The binder covers a largely helical surface of its target, an HPt domain-containing protein. This surface combines a cluster of acidic side chains, a patch of leucines and tyrosines, and a glycine-rich stretch of helix.

Target sequence: MDLQDGKCNRQRIVVNIDPDLEELIPGYLGNRLKDIQNAQALLSTGDFESIQRMGHTMKGSGGGYGFDFISAIGLALEEDAKEKNVKNIQASLNSLCDFLERVQVVYK

Starting sequence of the 92-residue minibinder: SSAYEKLIATLKRRGMPPNVIRLIERLYERAGSEEGFIDVIEEIEKEHPNATSREFFNQLAKKAGDDEDFDDVSDEELDLLINLLKKLVRNR

Predicted structure:
């Protein structure tokens, strides 16, 4: 039982990252928060092509930095933007937001 | 294995685009040795101490004799590359 409302979104998601990347990680994760905000705006204007490009980039960078979950979200965004699947795009953005709130990076 | 070989293996493992890896391989070939390769990176670092990762990469491409378009490579992928290259200089 945690100290907040009897429900916990605070279980951490541990991700082990190469210590050589430590200097880059805060900025990288901060950019994912900006991506969520940008994607919400793109959805509101129906700009699925820009969401598709964001997903493609996120898929690649997630893999390179060692965030398999972020890479998976990027793939989902890319594919769902091609299909203009607003419901799935929103679900992926919500999942990414939850991950970013819970991720605990361990450098080893 | 050499520091260069470890760099290439790391870039492949981290999914660095093949066109970027080929550019690094060409640069290594033109440098003629691991020491020469690291010297080129250090020279760019000294000549362009405030370069963004993309600006630094453009200098690498110039040294490799490569005028291919790399717009499909993200700034964050280039950040990863440049971070690893600069560590070679620091760890030599």
């Amino acid at each position: 039982m945690d100290l907040q409302d009897g429900k916990c979104n605070r279980q951490r998601i541990v991700v082990n990252i190469d210590p050589d990347l430590e200097e880059l990680i805060p900025g990288y994760l901060g950019n994912r928060l900006k991506d969520i905000q940008n994607a919400q705006a793109l959805l509101s204007t129906g700009d699925f092509e820009s969401i598709q490009r964001m997903g493609h980039t996120m898929k690649g960078s997630g893999g390179g930095y060692g965030f398999d979950f972020i890479s998976a979200i990027g793939l989902a965004l890319e594919e769902d933007a091609k299909e203009k699947n607003v419901k799935n795009i929103q679900a992926s953005l919500n999942s990414l937001c939850d991950f970013l709130e819970r991720v605990q990076v361990v450098y080893k | 294995s050499s520091a260069y070989e470890k760099l290439i293996a790391t870039l492949k493992r981290r999914g660095m685009p093949p066109n970027v890896i080929r550019l690094i391989e060409r640069l290594y070939e033109r440098a003629g040795s691991e020491e020469g390769f690291i010297d080129v990176i250090e020279e760019i670092e000294k000549e362009h101490p405030n370069a963004t990762s993309r600006e630094f990469f453009n200098q690498l491409a110039k040294k490799a004799g490569d005028d291919e378009d790399f717009d499909d490579v993200s700034d964050e992928e280039l950040d990863l590359l440049i971070n690893l290259l600069k560590k070679l200089v620091r760890n030599r």

All structures and binding effects described here are computed, not measured.

In the starting model, Arg14 on binder helix 1 forms a salt bridge with target Asp18 and contacts target Gly64. Binder helix 5 supplies the rest of the interface through Glu76, Asp79, Leu80, Asn83 and Lys87. Each trial makes one change to the baseline, the best design so far.

Computed scoring of Lys87Tyr, the first trial, places it below the baseline. The lysine on helix 5 rests against target Asp20, whereas the tyrosine finds no lasting partner, and binder Arg14 also loses its packing on target Gly64. A flexible, positive side chain probably suits this acidic spot better than a neutral ring.

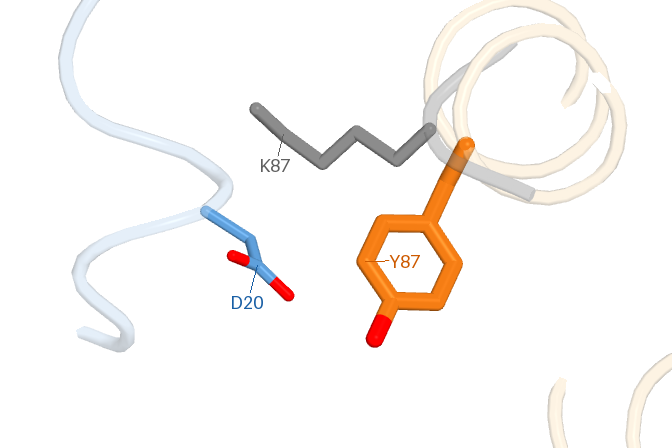
Lys87Tyr near target Asp20, with the old side chain in gray, the new one in orange and target residues in blue. Dashes in these pictures mark polar contacts in a single prediction; the text counts only contacts that most of the models share.

With Asn83Gly, the binder is predicted to hold the target far more loosely. Asn83 hydrogen-bonds to the backbone of target Asp20 and lies against target Leu24, but the glycine variant cannot be placed reliably. Glycine removes the side chain and may also destabilize helix 5.

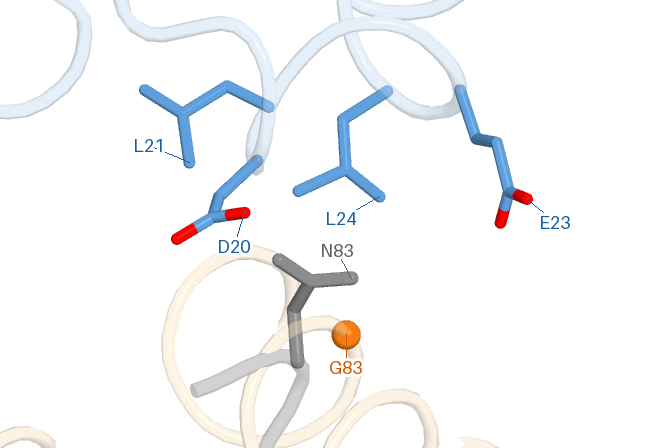
Asn83Gly with target Asp20, Leu21, Glu23 and Leu24.

The Leu80Ile variant is modelled to bind better and becomes the baseline. Isoleucine retains the leucine's contacts with target Leu21 and Tyr65 and adds one with target Gly64. Branching closer to the backbone may fit this hydrophobic side chain more snugly against the surface that the glycine leaves open.

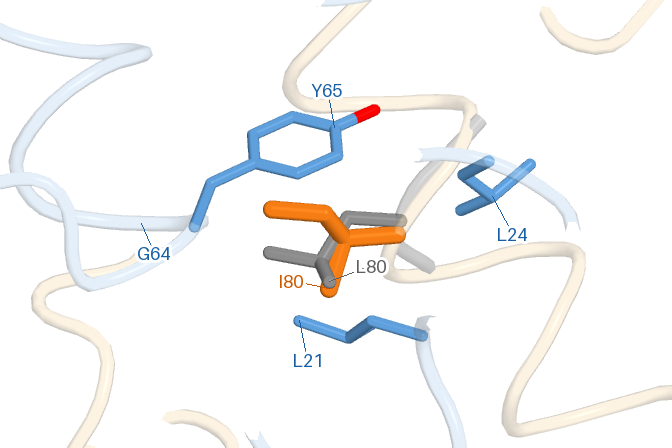
Leu80Ile among target Leu21, Leu24, Gly64 and Tyr65.

For Glu77Thr, predicted affinity roughly matches the baseline, so the glutamate stays. Glu77 on helix 5 lies against target Gly60, while the shorter threonine only grazes target Ser61. Neither the negative charge nor the Gly60 contact appears essential.

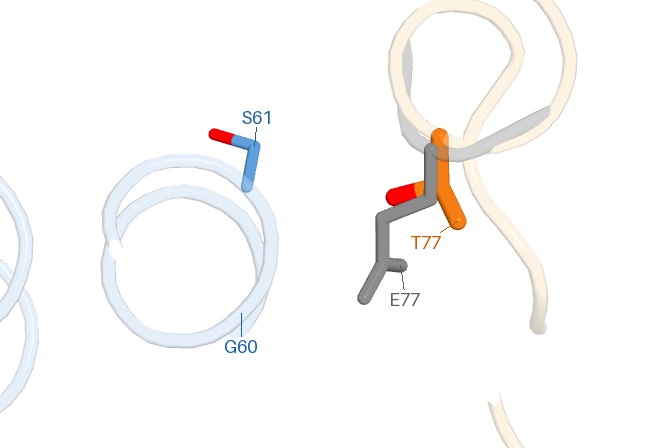
Glu77Thr beside target Gly60 and Ser61.

Arg14Tyr is expected to weaken the complex greatly. In the baseline, arginine packs against target Asp18, Leu21 and Gly64 and pairs its charge with Asp18. Tyrosine still touches the first two, but loses Gly64 and trades the salt bridge for a hydrogen bond. New salt bridges from binder Arg13 to target Asp18 and binder Lys87 to target Asp20 do not compensate, suggesting that charge and reach matter at position 14 itself.

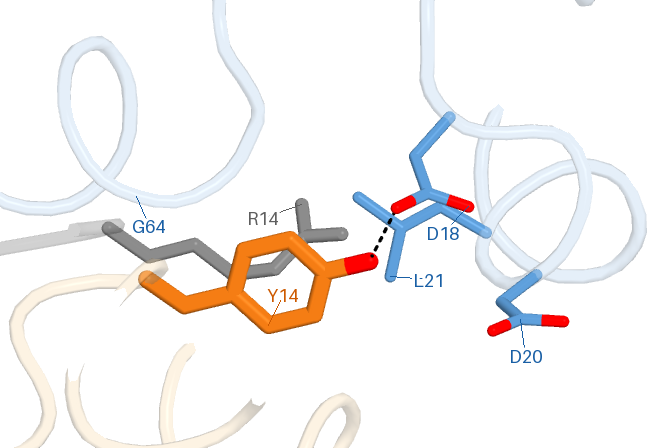
Arg14Tyr with target Asp18, Asp20, Leu21 and Gly64.

The prediction for Leu84Asn ranks it below the baseline. Leucine on helix 5 leans on target Asp20, and asparagine keeps no stable contact, although binder Lys87 gains a salt bridge and a hydrogen bond to that aspartate. The loss of nonpolar packing may outweigh these polar gains.

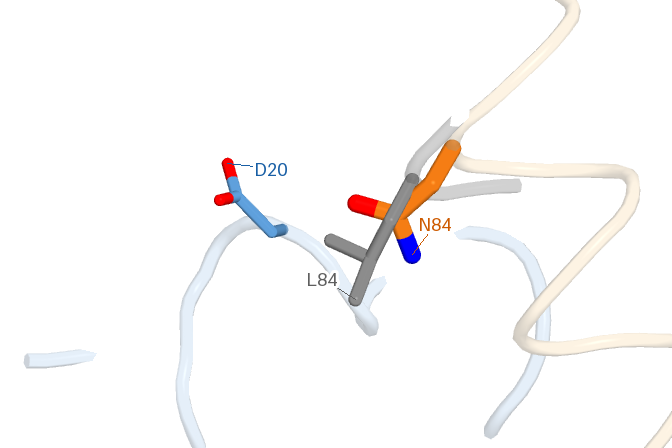
Leu84Asn next to target Asp20.

With Asp79Asn, modelled binding is much looser. Both side chains sit against target Leu24, so the contacts do not explain the loss. Because the two are nearly the same size, the missing negative charge is a plausible cause.

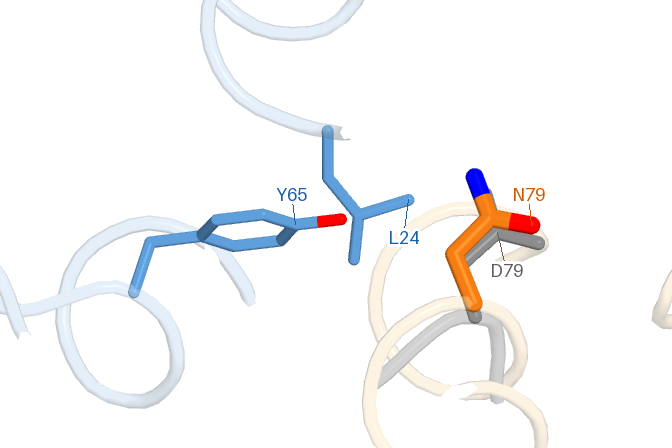
Asp79Asn with target Leu24 and Tyr65.

The Lys87His variant is predicted to bind worse and is dropped. Histidine preserves the contact with target Asp20, but it is shorter than lysine and mostly uncharged at neutral pH. Together with the tyrosine result, this suggests that touching Asp20 is not enough and that a positive charge helps.

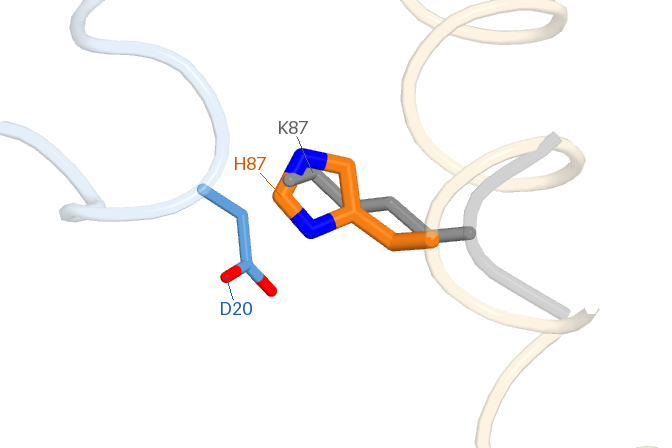
Lys87His beside target Asp20.

For Glu77Asn, computed affinity falls relative to the baseline. Packing against target Gly60 gives way to glancing contacts with target Gly60, Ser61, Gly64 and Tyr65. Threonine gives up the same charge and packing at no clear cost, so the penalty seems specific to asparagine, perhaps its amide group or its low preference for helices.

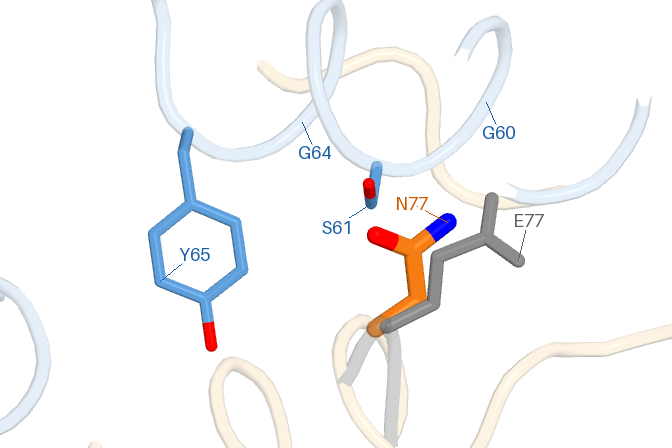
Glu77Asn facing target Gly60, Ser61, Gly64 and Tyr65.

Asp79Ile is expected to weaken the complex severely. The aspartate rests on target Leu24, which might seem to invite a hydrophobic partner, yet the isoleucine variant yields no dependable bound structure. As with asparagine, the lost carboxylate may be responsible.

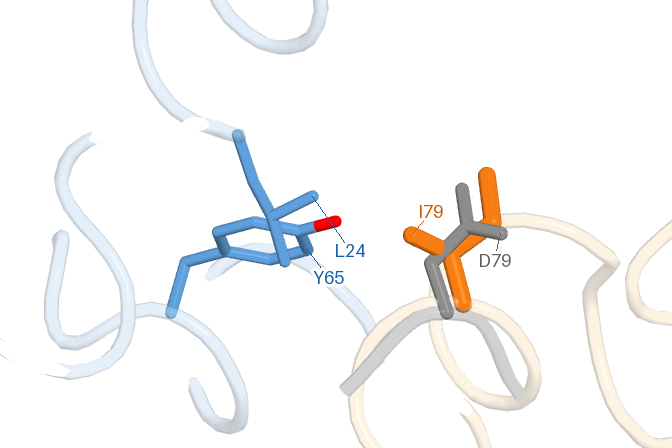
Asp79Ile near target Leu24 and Tyr65.

Computed scoring puts Arg14Trp far below the baseline. The variant's position on the target is uncertain, so no new contacts can be assigned. Tryptophan cannot reproduce the salt bridge to target Asp18, and its rigid ring may fit poorly where arginine meets target Leu21 and Gly64.

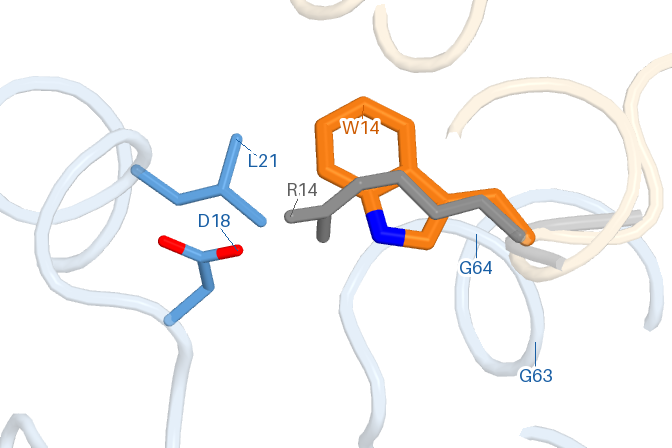
Arg14Trp, laid onto the earlier design's pose, with target Asp18, Leu21, Gly63 and Gly64.

With Arg13Lys, the binder is predicted to hold the target about as well as the baseline does, and the change is not kept. Neither residue makes a persistent target contact from this helix 1 position, and both are positive, which is consistent with a neutral result.

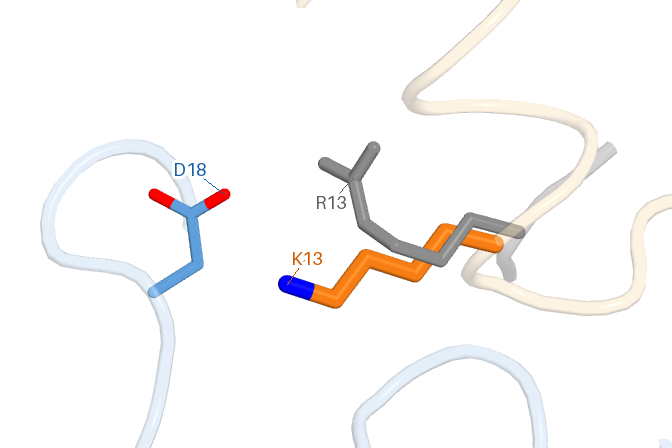
Arg13Lys near target Asp18.

The Asn83Asp variant is modelled to bind far worse and is discarded. Aspartate still meets target Leu24, but it cannot donate asparagine's hydrogen bond to the backbone of target Asp20, and it brings a negative charge close to target Glu23. Repulsion is the likely cost, and a new hydrogen bond from binder Lys87 to the Asp20 backbone does not offset it.

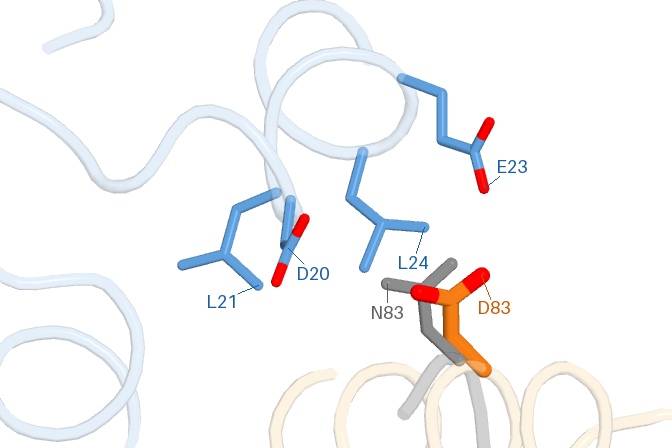
Asn83Asp among target Asp20, Leu21, Glu23 and Leu24.

For Asp79Leu, predicted affinity decreases. Leucine contacts target Leu24 as aspartate does, and binder Lys87 gains a hydrogen bond to the backbone of target Asp20, so the contacts offer no explanation. The loss is smaller than with asparagine or isoleucine, but all three neutral replacements point to a role for the charge.

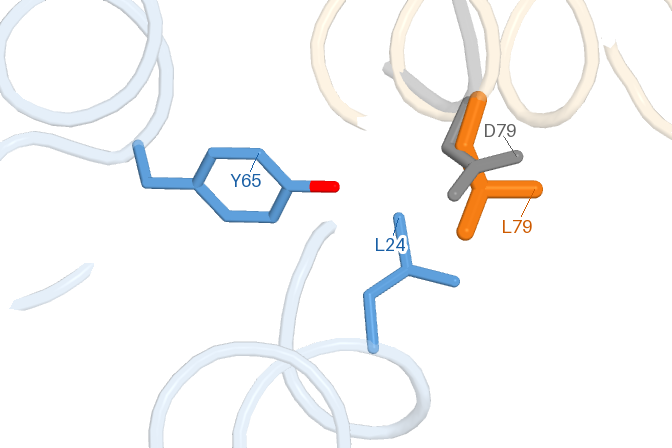
Asp79Leu beside target Leu24 and Tyr65.

Asp72Gly is expected to leave the strength of the complex about unchanged, and the aspartate is retained. This position lies in a binder loop, and neither residue engages the target consistently in this comparison. Loops generally accommodate glycine more readily than helices do.

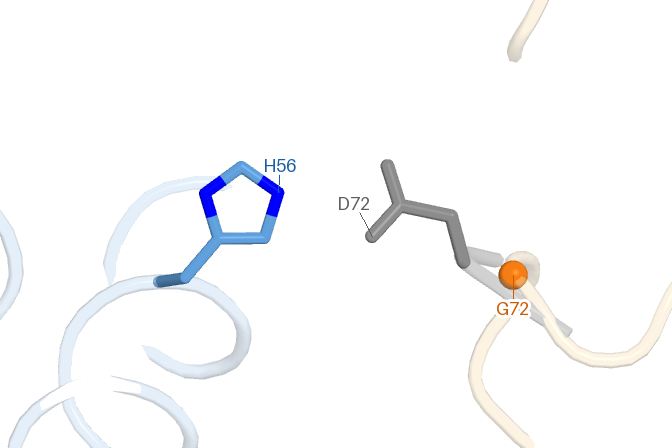
Asp72Gly near target His56.

The prediction for Asn83Thr places it above the baseline, and it is carried forward with Leu80Ile. Threonine gives up the hydrogen bond to the backbone of target Asp20, keeps target Leu24 and adds packing against target Glu23. That bond is therefore dispensable. Read alongside glycine and aspartate, the result suggests that this position needs an uncharged side chain large enough to pack.

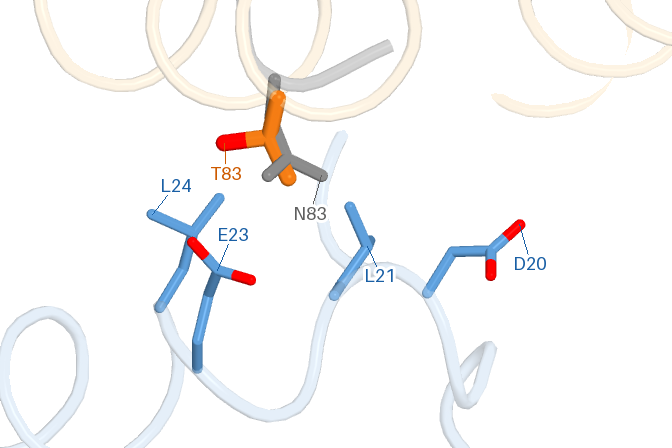
Asn83Thr with target Asp20, Leu21, Glu23 and Leu24.

With Thr10Ser, modelled binding is tighter, and the change joins the baseline. Neither side chain on helix 1 has a lasting target contact. Elsewhere, binder Arg14 gains a backbone-to-backbone hydrogen bond with target Gly64, while binder Ile80 loses its contact with target Leu21 and binder Lys87 loses a salt bridge to target Glu23. The benefit is probably indirect, perhaps because the smaller serine lets helix 1 settle differently.

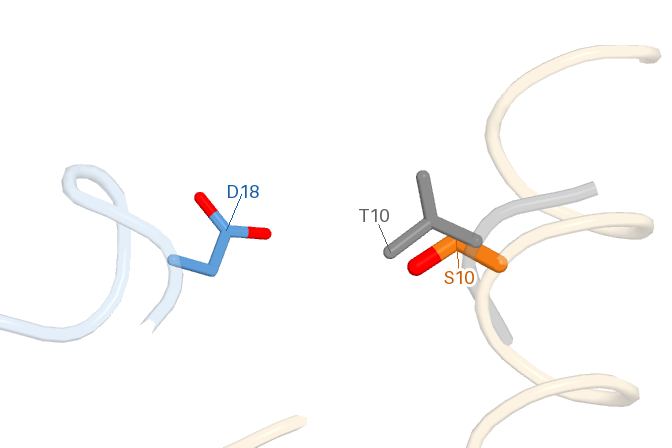
Thr10Ser near target Asp18.

The best design overall is Thr10Ser + Leu80Ile + Asn83Thr, which has a confidently modelled interface and is predicted to bind far better than the start.

Final sequence: SSAYEKLIASLKRRGMPPNVIRLIERLYERAGSEEGFIDVIEEIEKEHPNATSREFFNQLAKKAGDDEDFDDVSDEELDILITLLKKLVRNR

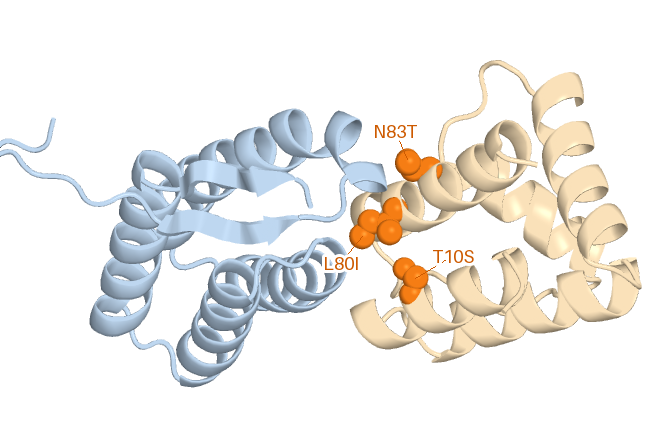
The final complex, with the target in pale blue, the binder in pale orange and the side chains that differ from the start as orange spheres.

Against this target, the predictions favor an interface carried by binder Arg14 and one face of helix 5. Arg14 pairs with target Asp18 and hydrogen-bonds to the backbone of target Gly64. On helix 5, the preferred residues are hydrophobic isoleucine at 80 against target Gly64 and Tyr65, compact and neutral threonine at 83 against target Leu24, aspartate at 79, leucine at 84, and positive lysine at 87 beside target Asp20. Binder Glu76 engages target Tyr28, Asn31, Arg32 and Tyr65, although no trial tests it.

Around this core, serine is favored over threonine at binder position 10. Lysine at 13, threonine at 77 and glycine at 72 are tolerated in an earlier baseline, though binder Asp72 hydrogen-bonds to target His56 in the final model. The predictions argue against aromatic rings at binder positions 14 and 87, neutral replacements at 79, glycine or a negative charge at 83, and asparagine at 77 or 84.